The surface this nanobody covers on its target, a bacterial acetyltransferase of the GNAT family, runs across several strands and the neighbouring helices and loops, mixing aromatic, small and charged residues.

The target sequence: MIRNVLNGKEAYAVCLKEDGKAIGAIELKLNGHTDMTDQDDECEMGYWLGKPFWGRGIMPEAVKEMLRHAFEDCGMRKVWISYYEGNIKSKRVQEKCGFKYQWKTQDVDVPLMHEKRTGNVSLMTREDWLSGK

The starting nanobody: QVQLQESGGGLVQAGGSLRLSCTTSGRTDDIFIMSWFRQAPGEEREFVGAIIVAFDLAYYADSVKGRFTISRDNAKNTFYLQMNSLKTEDTAVYYCAAPDFFHFNFDDDARYWGQGTQVTVSS

Predicted complex (target, then binder):
Amino acid sequence: MIRNVLNGKEAYAVCLKEDGKAIGAIELKLNGHTDMTDQDDECEMGYWLGKPFWGRGIMPEAVKEMLRHAFEDCGMRKVWISYYEGNIKSKRVQEKCGFKYQWKTQDVDVPLMHEKRTGNVSLMTREDWLSGK
Amino acid sequence: QVQLQESGGGLVQAGGSLRLSCTTSGRTDDIFIMSWFRQAPGEEREFVGAIIVAFDLAYYADSVKGRFTISRDNAKNTFYLQMNSLKTEDTAVYYCAAPDFFHFNFDDDARYWGQGTQVTVSS
Repeated sequence: MIRNVLNGKEAYAVCLKEDGKAIGAIELKLNGHTDMTDQDDECEMGYWLGKPFWGRGIMPEAVKEMLRHAFEDCGMRKVWISYYEGNIKSKRVQEKCGFKYQWKTQDVDVPLMHEKRTGNVSLMTREDWLSGK
Repeated sequence: QVQLQESGGGLVQAGGSLRLSCTTSGRTDDIFIMSWFRQAPGEEREFVGAIIVAFDLAYYADSVKGRFTISRDNAKNTFYLQMNSLKTEDTAVYYCAAPDFFHFNFDDDARYWGQGTQVTVSS
């Protein structure tokens, strides 16, 4: 993965090993740059993957490496993640990686689409990650 | 909290070129992916391409690969879609869109959308 650190974020490109082509991204928002918490030892994770590469185990692999980085290299105690209600693919990735469901967020407006969406917040703790390592 | 506005659409002959702009405002430092979509009348919205902001690396749908280029100008909070070798099949309303960092993970949808700009390619 290619690493970049911007404004308290640690960003990585997800690249194919065969040709190094970038196909997605994964980021941590470290302490002081998160929406979930003001704690210095907690962070948020976000990711994106191009549709042709879905269902190949790529994102679970990248998420697990980012969890290792967050807990082992950055000293994080908690990693927060979410997915919008109905996003079954992201739900499966987060469950496969060991994130535990916590609660739903308030409805999030998508004004152009005249939609409101519910987020499902999940958590990985350092303790859980170390015990399943 | 992120506002997006497309511009640069219009009428162009097949084989021609056009550059669309997507101007961003508000909480723009949270944009980690900027995507372009298009929708022709009576069709579902189609992914065109995306740029990974941290790396300036772009990813394209097969239908536009080699003809379209996504780029950005940090100083102007503007993203571009350069469209070359245009075909009549490229006729659509084009949208720029960005995910919510925390909630949007795999979906080829987005939270923040522009109003769209019409591109019409005549034969």

The structures, and whether each change raises or lowers binding, are computed predictions that no measurement has confirmed. Residues are numbered sequentially along each chain, not by an antibody scheme. Each candidate is made from and compared with the parent sequence, the best design so far, and only an improvement is carried forward.

What happens with isoleucine in place of Phe55 and leucine in place of Phe104? Computed binding goes down. In CDR2, Phe55 covers the target's Ile2, Ala11, Tyr12 and Ala13, while isoleucine reaches only Ala13. In CDR3, position 104 trades the target's Trp48 for Tyr47. The shrunken CDR2 contact is a plausible cost.

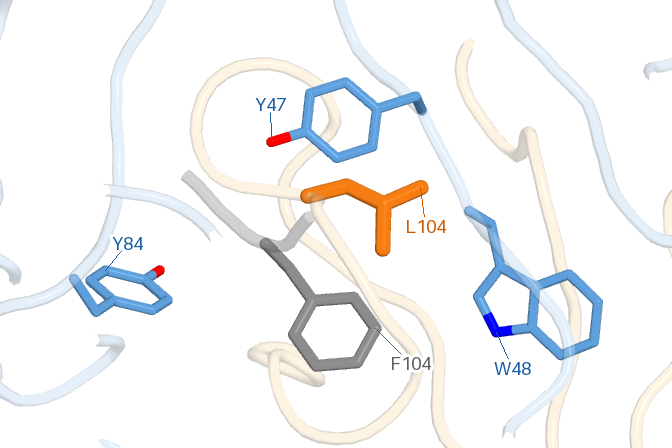
Leucine in place of Phe104 near target Tyr47 and Trp48, with the old side chain gray, the new one orange and target residues blue. Only one of the repeated predictions is pictured each time, with dashes for its possible hydrogen bonds; a bond that most other predictions lack is treated as absent in the text.

How about asparagine in place of Arg27, isoleucine in place of Asp100 and valine in place of Asn105? Predicted binding is far weaker, and no reliable complex emerges. Arg27 in CDR1 pairs with the target's Asp35, and Asp100 in CDR3 hydrogen-bonds to its Tyr84. The replacements lack those charges, but the cause remains uncertain.

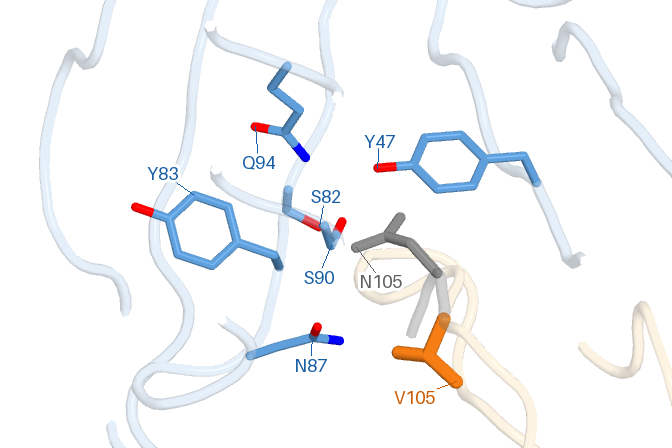
Valine in place of Asn105, near target Tyr47, Asn87 and Ser90.

What do arginine in place of Asn105 and glycine in place of Asp108 do? The pair is expected to hurt. Arginine settles against the target's Asn87, and glycine's backbone bonds to its Arg117. These gains may not repay the loss of Asp108's salt bridge to target Lys51.

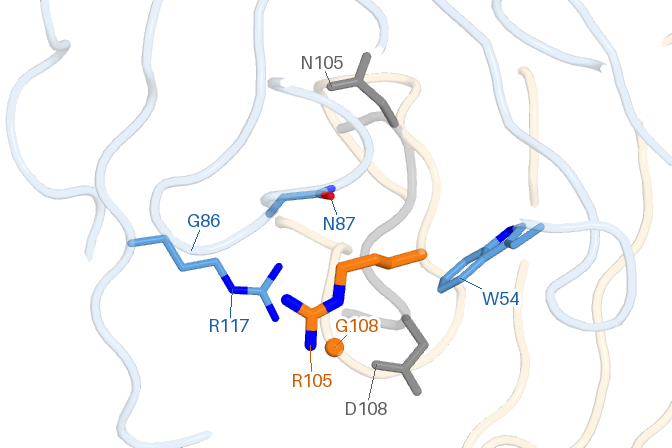
Arginine in place of Asn105 and glycine in place of Asp108, near target Asn87 and Arg117, with the old binder overlaid on the new pose.

What follows from leucine in place of Phe55, serine in place of Phe102 and methionine in place of Asp107? This candidate is predicted to bind worse. Phe102 in CDR3 fills a largely nonpolar patch including the target's Met36, Trp80, Ile81 and Val121. Serine offers only a hydrogen bond to target Glu44, probably a poor trade, even though leucine keeps most of its site and methionine adds packing.

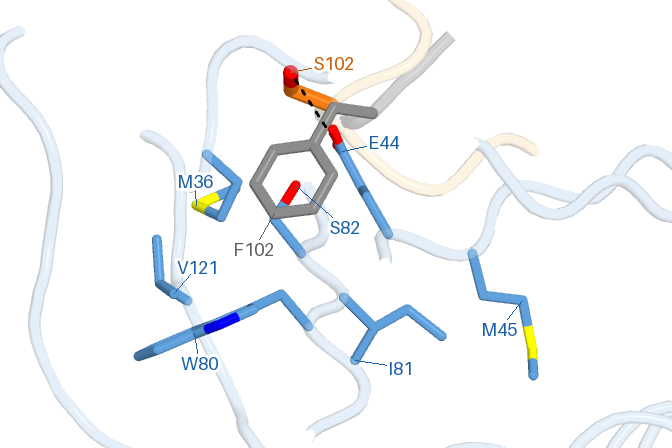
Serine in place of Phe102, near target Glu44, Trp80 and Val121.

And phenylalanine in place of Ile52, with glycine in place of both Asn105 and Phe106? Computed binding goes up, and all three changes enter the parent sequence. The CDR2 ring keeps isoleucine's contacts with the target's Gly24 and Ala25 and adds Ala22, Ile23 and Trp48. Gly105 forms a backbone hydrogen bond with target Leu49, perhaps helped by glycine's flexibility. The gain comes despite position 106 leaving a pocket lined by the target's Leu49, Trp54 and Met59.

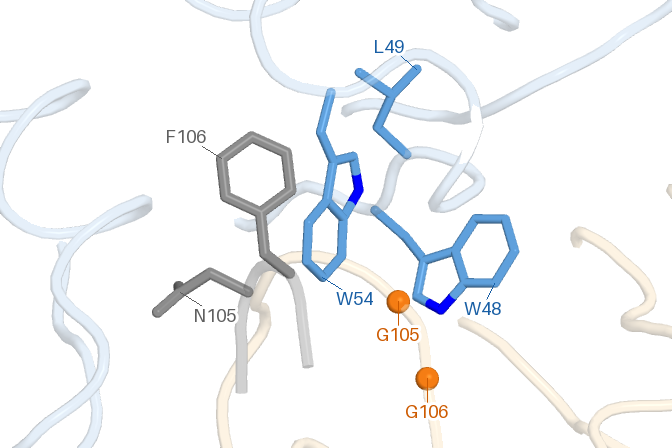
Glycine in place of Asn105 and Phe106, near target Trp48, Leu49 and Trp54, with the old binder overlaid on the new pose.

What of glutamine in place of Phe52, serine in place of Asp100 and glycine in place of Arg111? Predicted binding is much weaker, with no trustworthy placement of the nanobody. In the parent sequence these residues meet the target's Ala22 to Ala25 stretch, Tyr84 and Val108, respectively. Which loss matters most is unclear.

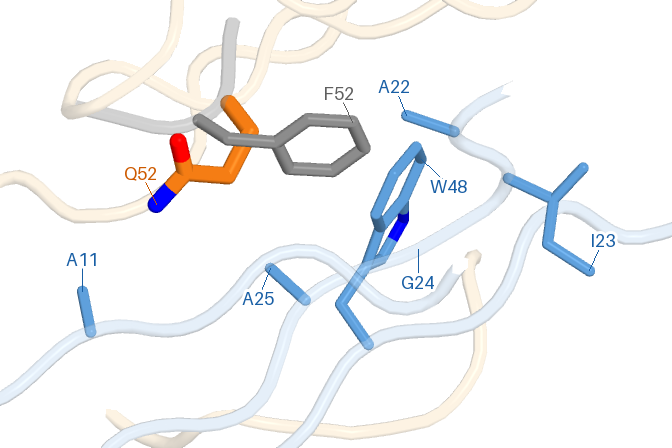
Glutamine in place of Phe52, near target Ile23, Gly24 and Trp48.

How do leucine in place of Phe102 and tyrosine in place of Ala110 fare? They are expected to hurt. Phe102 only grazes the target in this parent sequence, so lost packing is no clear explanation. Tyrosine bonds to target Trp48, but Ala110's backbone bond to target Arg117 disappears, as does the salt bridge from binder Asp30 to target Lys29.

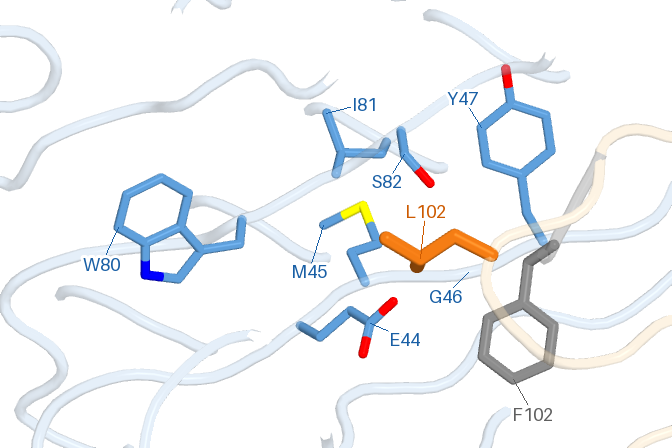
Leucine in place of Phe102, near target Met45, Gly46 and Ser82.

What about serine in place of Asp30, tyrosine in place of Phe104 and lysine in place of Asp108? Computed binding goes down. Phe104 now occupies the pocket Phe106 vacated, and tyrosine sits there similarly. Lysine gains a backbone bond to target Arg117, but serine gives up the CDR1 salt bridge to target Lys29, a possible reason for the decline.

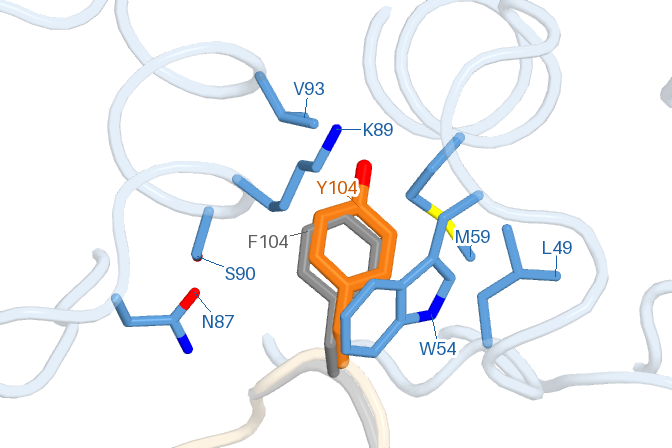
Tyrosine in place of Phe104, near target Leu49, Trp54 and Met59.

Where do arginine in place of Ala54 and serine in place of Phe104 lead? The candidate is predicted to bind better and becomes the parent sequence. Where alanine hardly made contact, arginine reaches from CDR2 to form a salt bridge with the target's Glu27, despite its positive Lys9 nearby. Serine exchanges the pocket for hydrogen bonds with the target's Tyr47, Ser82 and Ser90, and the binder's Phe102 and His103 also bond to Ser82. A small residue may let CDR3 lie closer along the strands.

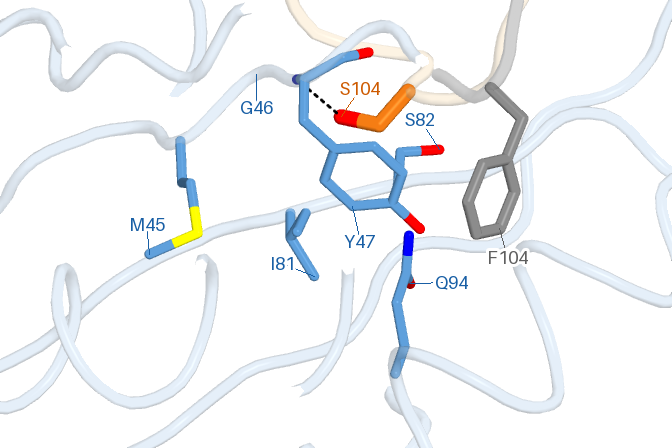
Serine in place of Phe104, near target Tyr47 and Ser82, with the old binder overlaid on the new pose.

What comes of valine in place of Phe55, threonine in place of His103 and leucine in place of Arg111? Computed binding goes down sharply. Valine loses the target's Val5, and the binder's Phe102 slips off target Trp80 and Ile81. Threonine and leucine keep their predecessors' partners, so the contacts only partly explain such a large drop.

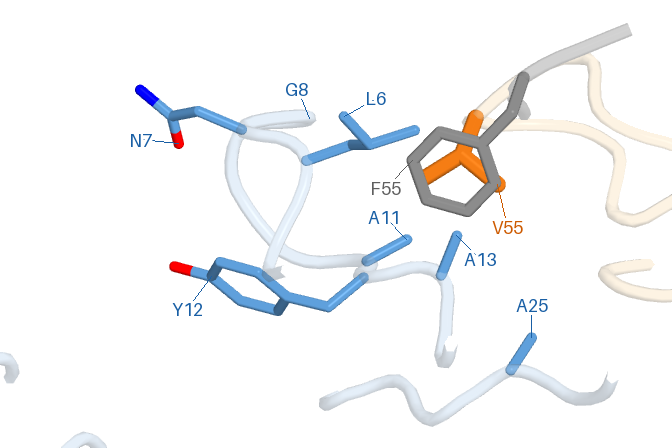
Valine in place of Phe55, near target Ala11, Tyr12 and Ala13.

How does the nanobody respond to tryptophan in place of Arg54 and isoleucine in place of Gly105? Predicted binding is weaker. Neutral tryptophan reduces the salt bridge with target Glu27 to a hydrogen bond, and isoleucine exchanges glycine's backbone bonds to target Tyr47 and Leu49 for side-chain packing. Either could be responsible.

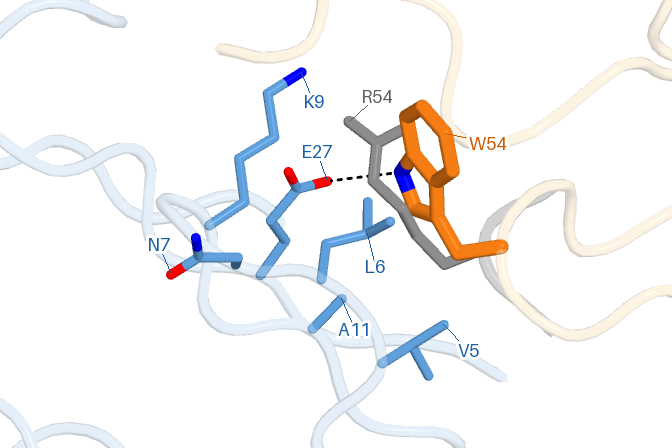
Tryptophan in place of Arg54, near target Leu6, Ala11 and Glu27.

What happens with methionine in place of Ser104, tyrosine in place of Gly105 and phenylalanine in place of Gly106? This set is expected to hurt. The larger side chains rest against the target's Gly46, Ser90 and Trp54, among others, but most of the segment's hydrogen bonds vanish, along with the bridge from binder Asp108 to target Lys51. The added bulk apparently cannot compensate.

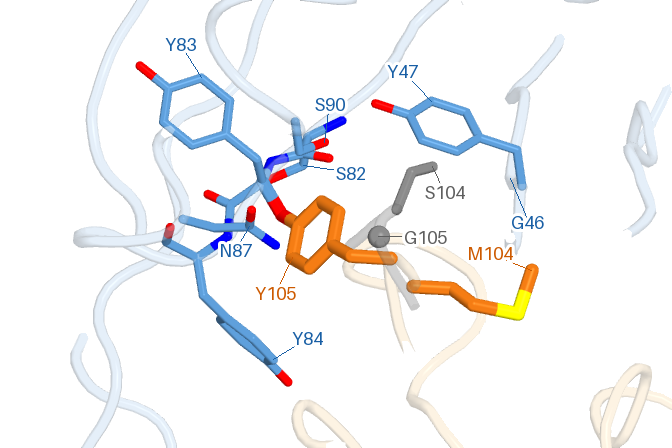
Methionine in place of Ser104 and tyrosine in place of Gly105, near target Gly46, Tyr47 and Ser90.

And threonine in place of Tyr59, valine in place of Pro99 and tryptophan in place of Asp109? The candidate is predicted to bind far worse, and its position on the target is uncertain. The changes remove a CDR2 ring lying against the target's Trp48 and Phe53, a rigid proline, and an aspartate bonded to the target's Asn87 and Arg117. Any of these could matter.

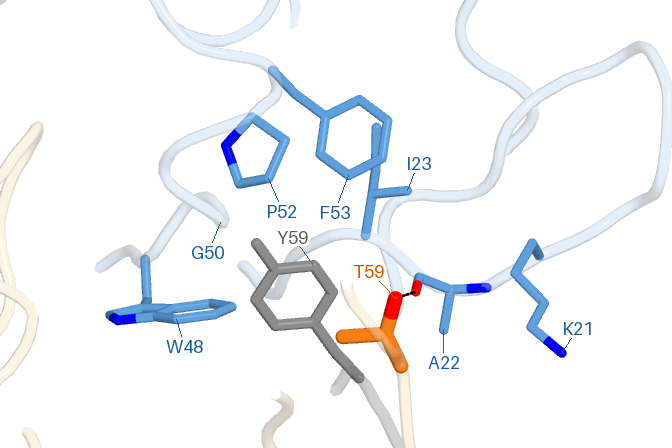
Threonine in place of Tyr59, near target Ile23, Trp48 and Phe53.

What about leucine in place of Phe52, phenylalanine in place of Tyr59 and asparagine in place of Asp108? Computed binding goes down. Leucine retains only the target's Gly24, position 59 loses target Gly50 and Phe53, and neutral asparagine finds other partners but cannot form the salt bridge to target Lys51. Thinner packing and lost charge may both contribute.

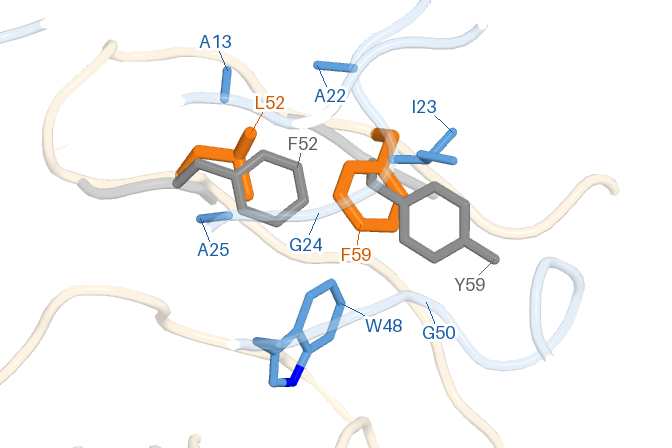
Leucine in place of Phe52 and phenylalanine in place of Tyr59, near target Gly24, Trp48 and Gly50.

What do aspartate in place of Phe55 and alanine in place of Gly105 bring? Predicted binding is far weaker. Aspartate abandons the target's Ala11 to Ala13 patch for Asn7, probably because charge is costly to bury against a nonpolar surface. Alanine keeps the backbone bond to target Tyr47 but loses the one to Leu49.

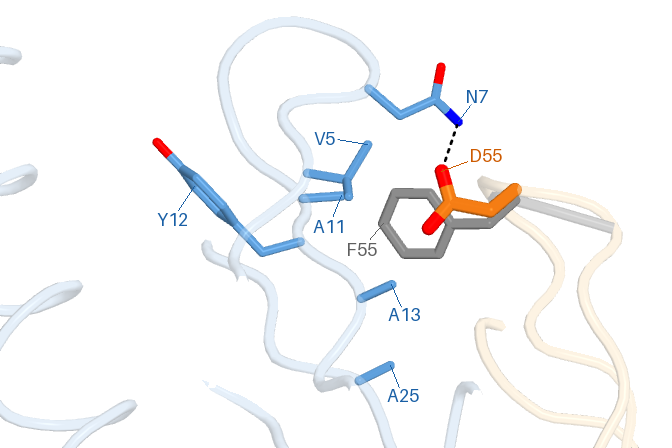
Aspartate in place of Phe55, near target Asn7, Ala11 and Ala13.

How do leucine in place of His103, valine in place of Ser104 and glutamine in place of Gly105 compare? Computed binding is about the same, so the parent sequence stays. The segment loses its hydrogen bonds, but leucine lies along the target's Ser82 to Tyr84, valine meets its Gly46 and Tyr47, and binder Asp109 gains a salt bridge to target Arg117. These contacts seem to balance the loss.

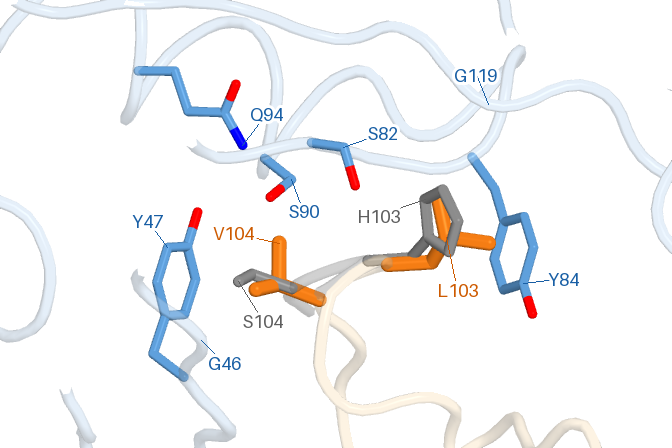
Leucine in place of His103 and valine in place of Ser104, near target Tyr47, Ser82 and Tyr84.

What does glutamate in place of both Asp107 and Asp108 do? Predicted binding is stronger, and both changes are kept. Glutamate carries the same charge one carbon farther out. Glu107 keeps its hold on the target's Lys51 and also reaches Trp48, while Glu108 preserves the salt bridge to that lysine. The extra reach may explain the gain.

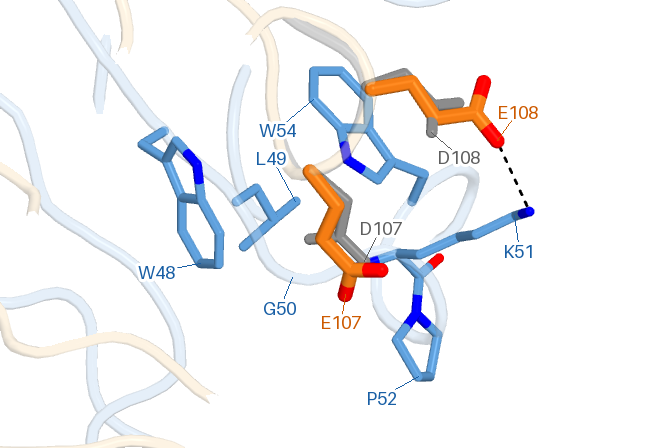
Glutamate in place of Asp107 and Asp108, near target Trp48 and Lys51.

This candidate is the best overall, predicted to bind far better than the start, with a confidently modelled interface. It carries Phe52, Arg54, Ser104, Gly105, Gly106, Glu107 and Glu108.

The final sequence: QVQLQESGGGLVQAGGSLRLSCTTSGRTDDIFIMSWFRQAPGEEREFVGAIFVRFDLAYYADSVKGRFTISRDNAKNTFYLQMNSLKTEDTAVYYCAAPDFFHSGGEEDARYWGQGTQVTVSS

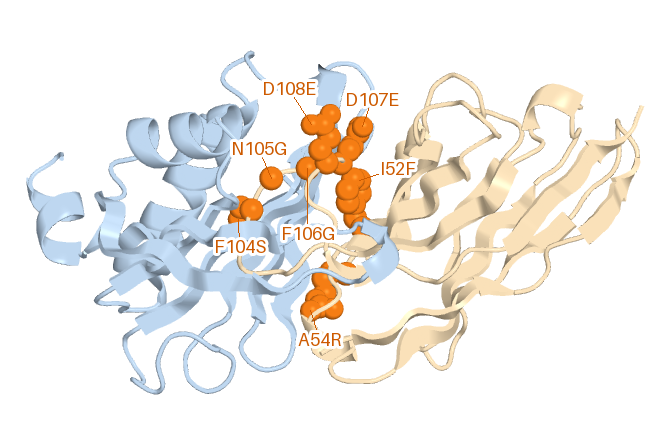
The whole final complex, with the target pale blue, the binder pale orange and side chains that differ from the start as orange spheres.

So what does this target want? Because the changes came in groups, any single residue's role is an inference. The predictions favor aromatic rings at binder positions 52, 55 and 59, covering the target's small strand residues and Trp48, and phenylalanine at 102 beside target Trp80. They also favor matched charges: binder Arg54 with target Glu27, binder Asp30 with target Lys29, and glutamates at 107 and 108 by target Lys51.

At binder positions 104 to 106, the predictions favor small residues that hydrogen-bond along the target, though a candidate with more packing at 103 and 104 holds level. They argue against filling 104 to 106 with bulky side chains, shrinking the CDR2 rings or making them polar, and giving up salt bridges.